Designing a nanobody against a MoaD/ThiS family protein

The target is a MoaD/ThiS family protein from Actinomycetes: MRTSSVGRCGRISNVSTSSAQDQPVRGQVTLRFWAAAREATGLTEELVPVDGPVTLAVLVADALARHGDSERLRRVLDSCSVLIGDRPVASADPATVLVEPGESVEFLPPFAGG

The starting nanobody, numbered sequentially along its chain, is: ELQLVESGGGLVQAGGSLTVSCAASGDLSGVIDMGWSRQAPGKERELVAEIWRTGTTRYADTVKGRFTISRDNAKNTLYLQMNSLKPEDTAMYYCAALTYASADEVEEHWGQGTQVTVSG

Structure prediction before any mutation:
Amino acid sequence: MRTSSVGRCGRISNVSTSSAQDQPVRGQVTLRFWAAAREATGLTEELVPVDGPVTLAVLVADALARHGDSERLRRVLDSCSVLIGDRPVASADPATVLVEPGESVEFLPPFAGG
Amino acid sequence: ELQLVESGGGLVQAGGSLTVSCAASGDLSGVIDMGWSRQAPGKERELVAEIWRTGTTRYADTVKGRFTISRDNAKNTLYLQMNSLKPEDTAMYYCAALTYASADEVEEHWGQGTQVTVSG
Repeated sequence: MRTSSVGRCGRISNVSTSSAQDQPVRGQVTLRFWAAAREATGLTEELVPVDGPVTLAVLVADALARHGDSERLRRVLDSCSVLIGDRPVASADPATVLVEPGESVEFLPPFAGG
Repeated sequence: ELQLVESGGGLVQAGGSLTVSCAASGDLSGVIDMGWSRQAPGKERELVAEIWRTGTTRYADTVKGRFTISRDNAKNTLYLQMNSLKPEDTAMYYCAALTYASADEVEEHWGQGTQVTVSG
């Protein structure tokens, strides 16, 4: 039996009582803050809903906006080494770096206090 | 516990070459990144070169083209080959590692350093 006969696929079609619920399943990106980044944000991690891939630049800009966009926080995040999953973001321009739903972004301290 | 021990420092003439080494021992399972930093008299410590677990490298602009970082995983040893040395490269050179110390902690580990002095 195909779900097409399920013109009732999922009770979504009659979810008037949960009308605030969006039907498309949205992905999430996990931001993890280590060391100075944890101190600056006050969080160990943050789940960010996304609708498809987003750039690292957007994730950072939005994080700054959520956490008070202080000069200290901006300086801390700009100095971080960044890891997406197991993939380091070495010399890449953050505007060109895509983060997929389900991935993690880790803000790690640099060496030499940088 | 992770331990880092540098060696190979010394006195070298300008234009010369030197390789410093960092032997790593202990629990290496959480290592994310390793590298070399240096501190010259009267200056702040600065990152010289790093190599991530994946093999990706990065260099300070002041050493690009002259220094090469490498890692021998069989020996758990990190190397910095320094060529075309200048008096400005005179510094204490420190090996460092960034590790996941636990599910919620990241730690930096540092060696005691090895002195490189470039004369001339």

None of these binders has been made or assayed, so every structure and every effect on binding is a prediction.

What happens with L98W, in the binder's CDR3? Prediction: it scores below the starting design, which remains the incumbent, or best so far. L98 rests against the target's L108 and F111, whereas the tryptophan variant has no reliably modelled binding position. The larger ring may not fit where leucine does.

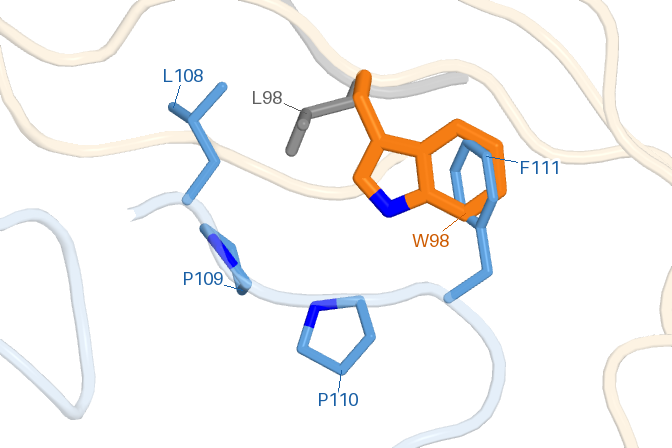
L98W is laid onto the earlier design's pose, with the old side chain gray, the new one orange, and target L108, P109, P110 and F111 blue. These views use one predicted model apiece and draw its polar contacts as dashes; the text follows the consensus of the predictions, so the two can differ.

What about E108V, farther along CDR3? Prediction: predicted affinity rises sharply, and this variant becomes the incumbent. The glutamate only grazes the target's P109, P110 and F111, while valine packs against P109 and F111. A small hydrocarbon side chain plausibly suits these nonpolar rings better than a charge that prefers water. Elsewhere, binder R45 gains a backbone-to-backbone hydrogen bond with target G113, and binder Y100 loses its packing against target E106.

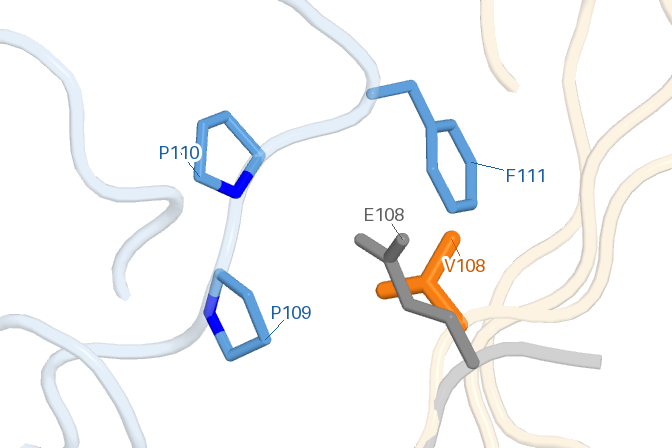
E108V is shown with target P109, P110 and F111.

With V108 carried forward, how does A96F in CDR3 fare? Prediction: it is strongly disfavored by the calculation. Alanine's methyl group already meets the target's F111, and with phenylalanine no dependable complex emerges. Pairing two aromatic rings takes room, which this position probably lacks.

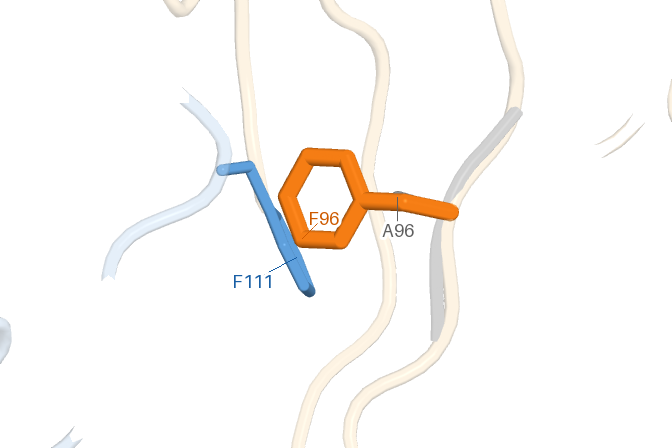
A96F is laid onto the earlier pose beside target F111.

What does T56W do in CDR2? Prediction: the variant is predicted to bind far more weakly. T56 lies against P88 in a target loop, and the tryptophan version cannot be placed with confidence. Tryptophan often stacks well on proline, but its bulk may be hard to accommodate here.

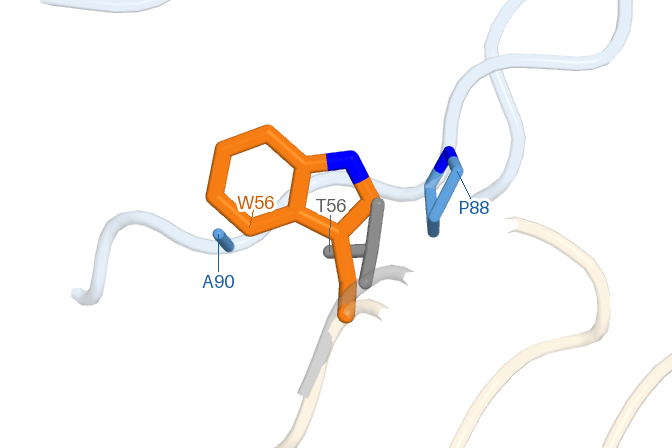
T56W appears with target P88 and A90.

How about Y100E, in CDR3? Prediction: it scores far below the incumbent. Y100 leans on the target's W34 and hydrogen-bonds to its E106, both in strands. The variant's binding position is uncertain, but glutamate removes the aromatic ring and would likely bring a negative charge close to that of E106.

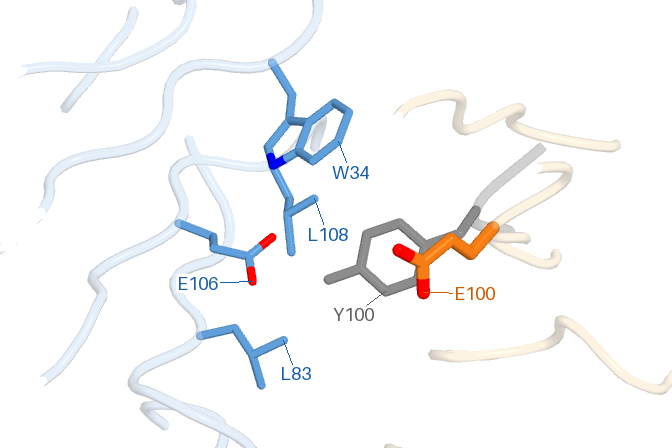
Y100E is overlaid on the earlier pose with target W34, L83, E106 and L108.

What follows from E105M, in the same loop? Prediction: predicted affinity falls steeply. E105 only brushes the target's W34, yet methionine leaves no trustworthy model of the complex. So slight a contact does not explain so large an effect.

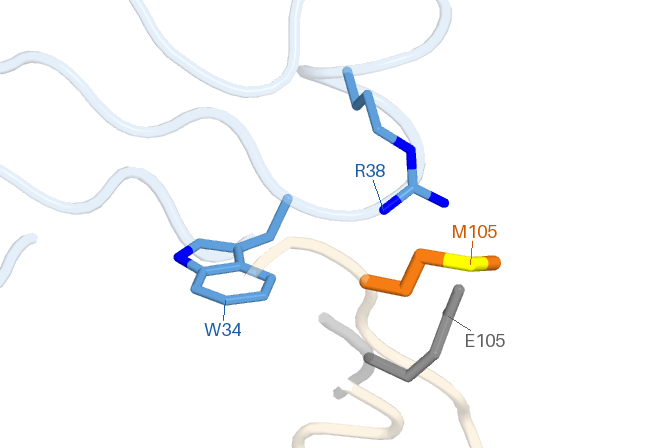
E105M is drawn near target W34 and R38.

How does W52I, in CDR2, compare? Prediction: it is predicted to diminish binding greatly. W52 spreads across the target's S81, L83, P88 and L108, and the isoleucine variant finds no convincing placement. Isoleucine is hydrophobic too, but presumably cannot cover what a broad, flat ring does.

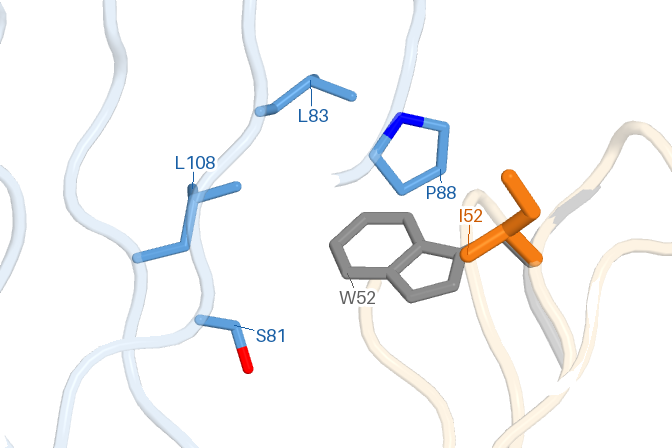
W52I is set on the earlier pose with target S81, L83, P88 and L108.

What comes of D33E, in CDR1? Prediction: it scores about level with the incumbent and is not kept. Aspartate and glutamate both pack against the target's F111. The extra methylene preserves the charge and the contact, which may be why little changes.

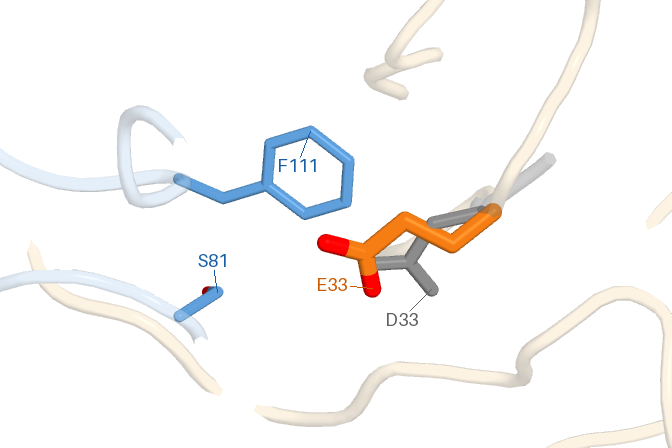
D33E is shown beside target S81 and F111.

What if CDR2 takes E50V/W52Q together? Prediction: the pair is heavily disfavored by the calculation. In the incumbent, E50 contacts the target's F111 and W52 covers the patch around target L83; the variant has no credible bound arrangement. Losing the tryptophan ring is a likely cause, given W52I, but this round cannot separate the replacements.

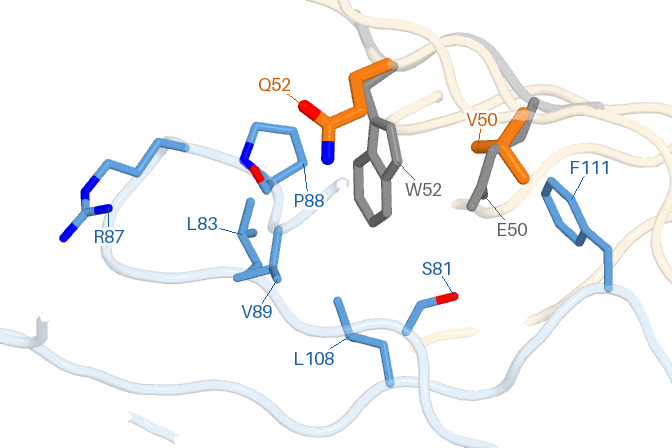
E50V/W52Q is laid onto the earlier pose, with target residues including S81, L83, P88, L108 and F111.

Where does M34W, in the binder's CDR1, land? Prediction: predicted affinity is essentially unchanged, and the incumbent stays. Methionine scarcely reaches the target's F111, and tryptophan does no more. This side chain seems to contribute little to the interface.

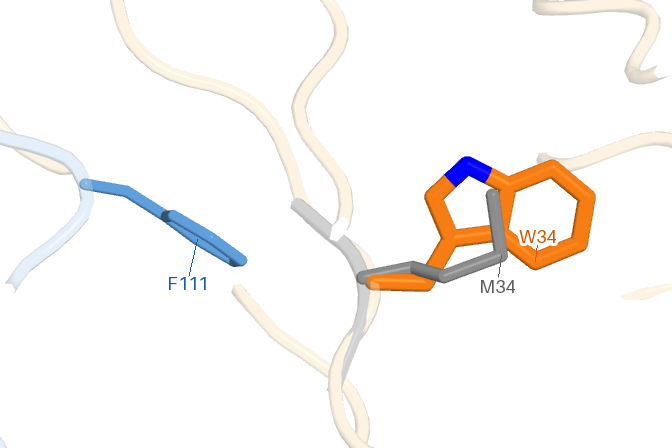
Binder M34W appears with target F111.

What is the effect of V106D, in CDR3? Prediction: the variant scores well below the incumbent, by a wide margin. V106 nestles against the target's W34 and P109, and with aspartate the complex cannot be modelled reliably. The two side chains are similar in size, so the likely cost is putting a charge against nonpolar rings.

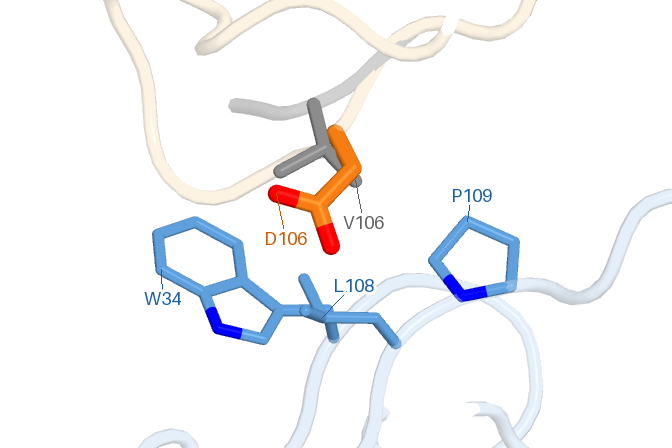
V106D is overlaid on the earlier pose with target W34, L108 and P109.

Back in CDR2, how does W52L do? Prediction: it is predicted to bind much more weakly. The tryptophan's packing on target S81, L83, P88 and L108 gives way to an uncertain placement. Leucine branches differently from isoleucine yet shares its result, suggesting that the ring's area and shape matter.

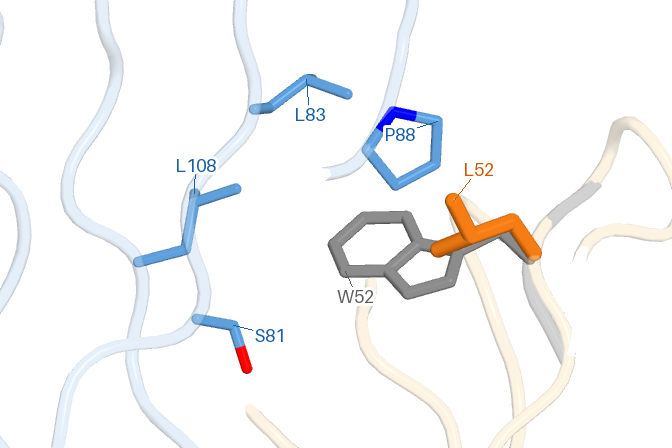
W52L is set on the earlier pose among target S81, L83, P88 and L108.

And R58V, also in CDR2? Prediction: predicted affinity falls a long way. R58 lies against the target's loop residue A90, and the valine variant yields no dependable complex. Valine may be too short to reach, or the positive charge may matter; this replacement changes both at once.

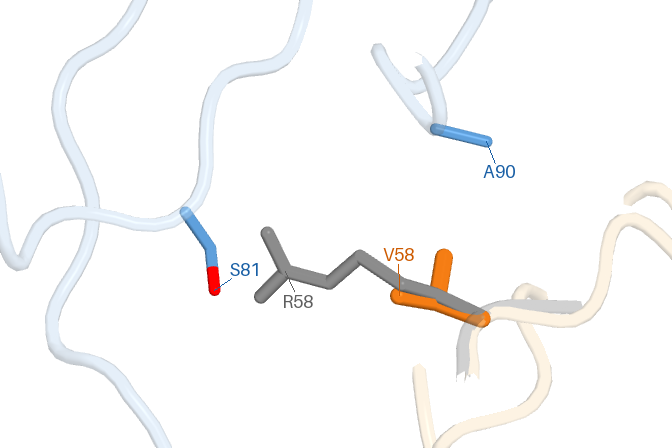
R58V is laid onto the earlier pose near target S81 and A90.

What does L98I bring to CDR3? Prediction: the calculation strongly disfavors it. In the incumbent, L98 fits against the target's L108, P109 and F111, while its isomer leaves the binding position unresolved. Together with L98W, this suggests a site that is particular about shape, down to where the side chain branches.

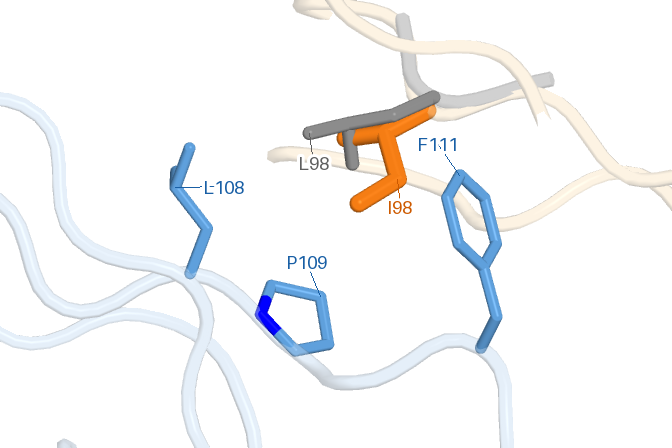
L98I is drawn with target L108, P109 and F111.

How does the CDR2 pair E50R/T56V turn out? Prediction: it scores far below the incumbent. Arginine keeps position 50 against the target's F111 and adds a hydrogen bond to its S81, while valine, like threonine, rests on target P88. Binder I32 also gains contact with target L108. However, the hydrogen bonds from binder S37 and R45 to the backbone of target F111 and G113 disappear, as does W52's packing on target S81. These losses may outweigh the gains, though neither replacement can be blamed alone.

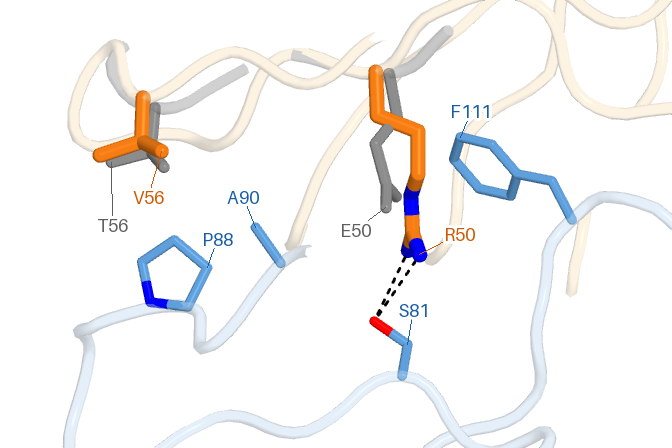
E50R/T56V is shown with target S81, P88, A90 and F111.

What about W52Q/D104W, spanning CDR2 and CDR3? Prediction: the combination is predicted to diminish binding severely. Beforehand, W52 covers its patch around target L83 and D104 makes a backbone hydrogen bond to R38 in a target helix; afterward, no placement is convincing. Every variant lacking W52 has fared poorly, so this round says little about D104W itself.

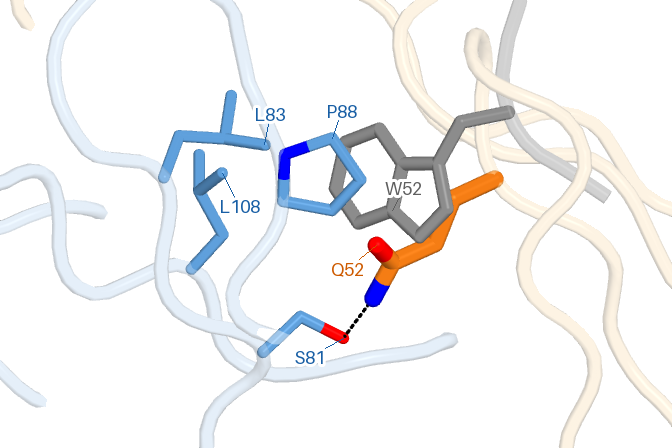
W52Q appears with target S81, L83, P88 and L108.

What happens with T54N, in CDR2? Prediction: it is favored by the calculation and becomes the incumbent. Threonine only skims the target's D86 and P88, whereas asparagine hydrogen-bonds to the backbone of D86. Its amide extends farther than threonine's hydroxyl, apparently enough to meet this loop.

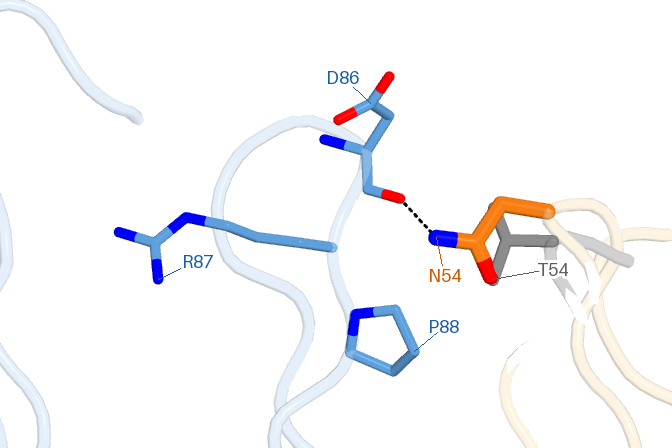
T54N is drawn beside target D86, R87 and P88.

With N54 and V108 in place, how does N54R fare? Prediction: predicted affinity falls sharply. The replacement removes the amide that bonds to the backbone of target D86, and the complex becomes uncertain. Arginine might seem a natural partner for aspartate, but it is probably too long to reproduce that backbone contact.

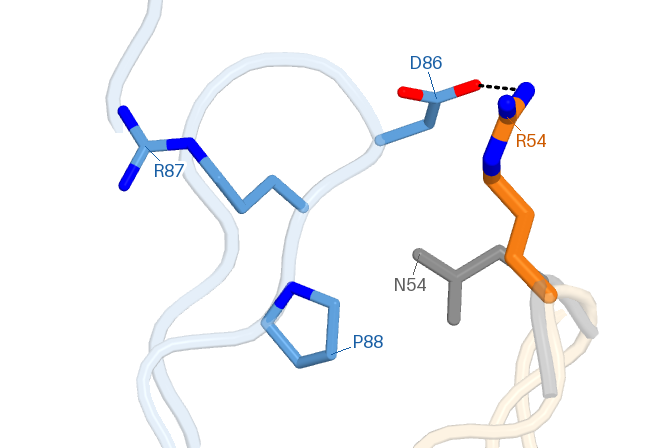
N54R is shown near target D86, R87 and P88.

What comes of D33K/R58K, in CDR1 and CDR2? Prediction: the variant is predicted to bind more tightly and becomes the incumbent. K33 keeps the packing against target F111 and adds a hydrogen bond to target S81. K58 contacts target A90 as arginine does, and binder I32 gains packing against target L108. Lysine at 33 can lay its carbon chain along a ring while its amine reaches a polar partner. That is a plausible source of the gain, but neither replacement is tried alone.

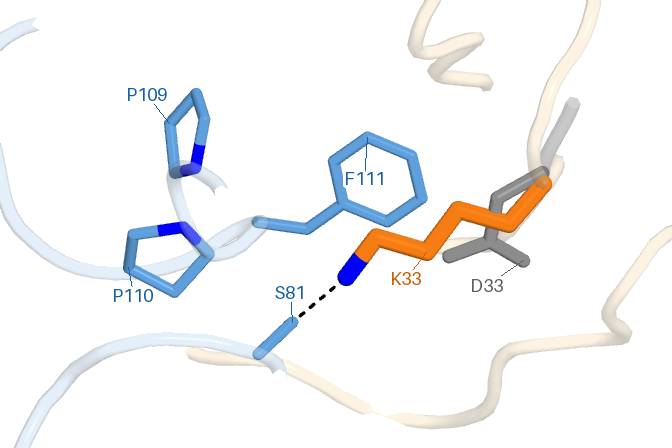
D33K appears with target S81, P109, P110 and F111.

The best design overall carries D33K/T54N/R58K/E108V, scores far above the start and has a confidently modelled interface. Its sequence is: ELQLVESGGGLVQAGGSLTVSCAASGDLSGVIKMGWSRQAPGKERELVAEIWRNGTTKYADTVKGRFTISRDNAKNTLYLQMNSLKPEDTAMYYCAALTYASADEVEVHWGQGTQVTVSG

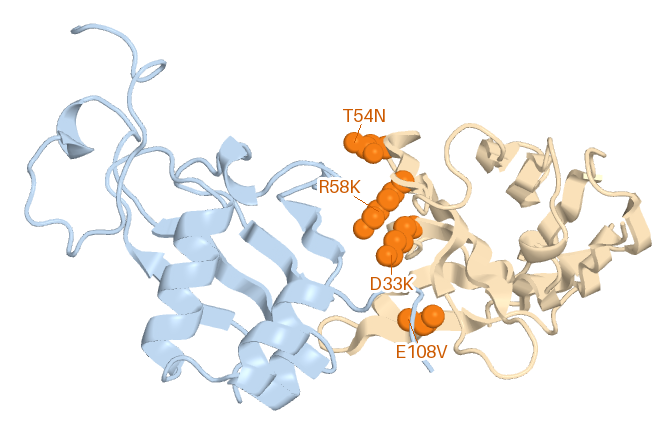
The whole final complex shows the target in pale blue and the binder in pale orange, with side chains that differ from the start as orange spheres.

So what does this target want from a binder? The predictions favor a close, largely nonpolar fit around its P109 and F111. Binder K33, L47, E50, A96, L98, V108 and W110 surround F111, with a small residue preferred at 96, leucine at 98, and valine over glutamate at 108. Binder S37 and R45 hold the backbone of the same stretch through hydrogen bonds.

On the target's strands, the predictions favor the broad ring of binder W52 across L83 and L108, and binder Y100 and a nonpolar V106 against W34, with the tyrosine also bonding to target E106. They also favor polar groups of suitable reach: asparagine at binder position 54 for the backbone of target D86 and, as a pair, lysines at 33 and 58 for target S81 and A90.

Within the binder, they disfavor large aromatics at 56, 96 and 98, acids at 100 and 106, arginine at 54, valine at 58, methionine at 105, and every tried replacement of W52. An added hydrogen bond appears to help when the existing packing and backbone bonds survive alongside it.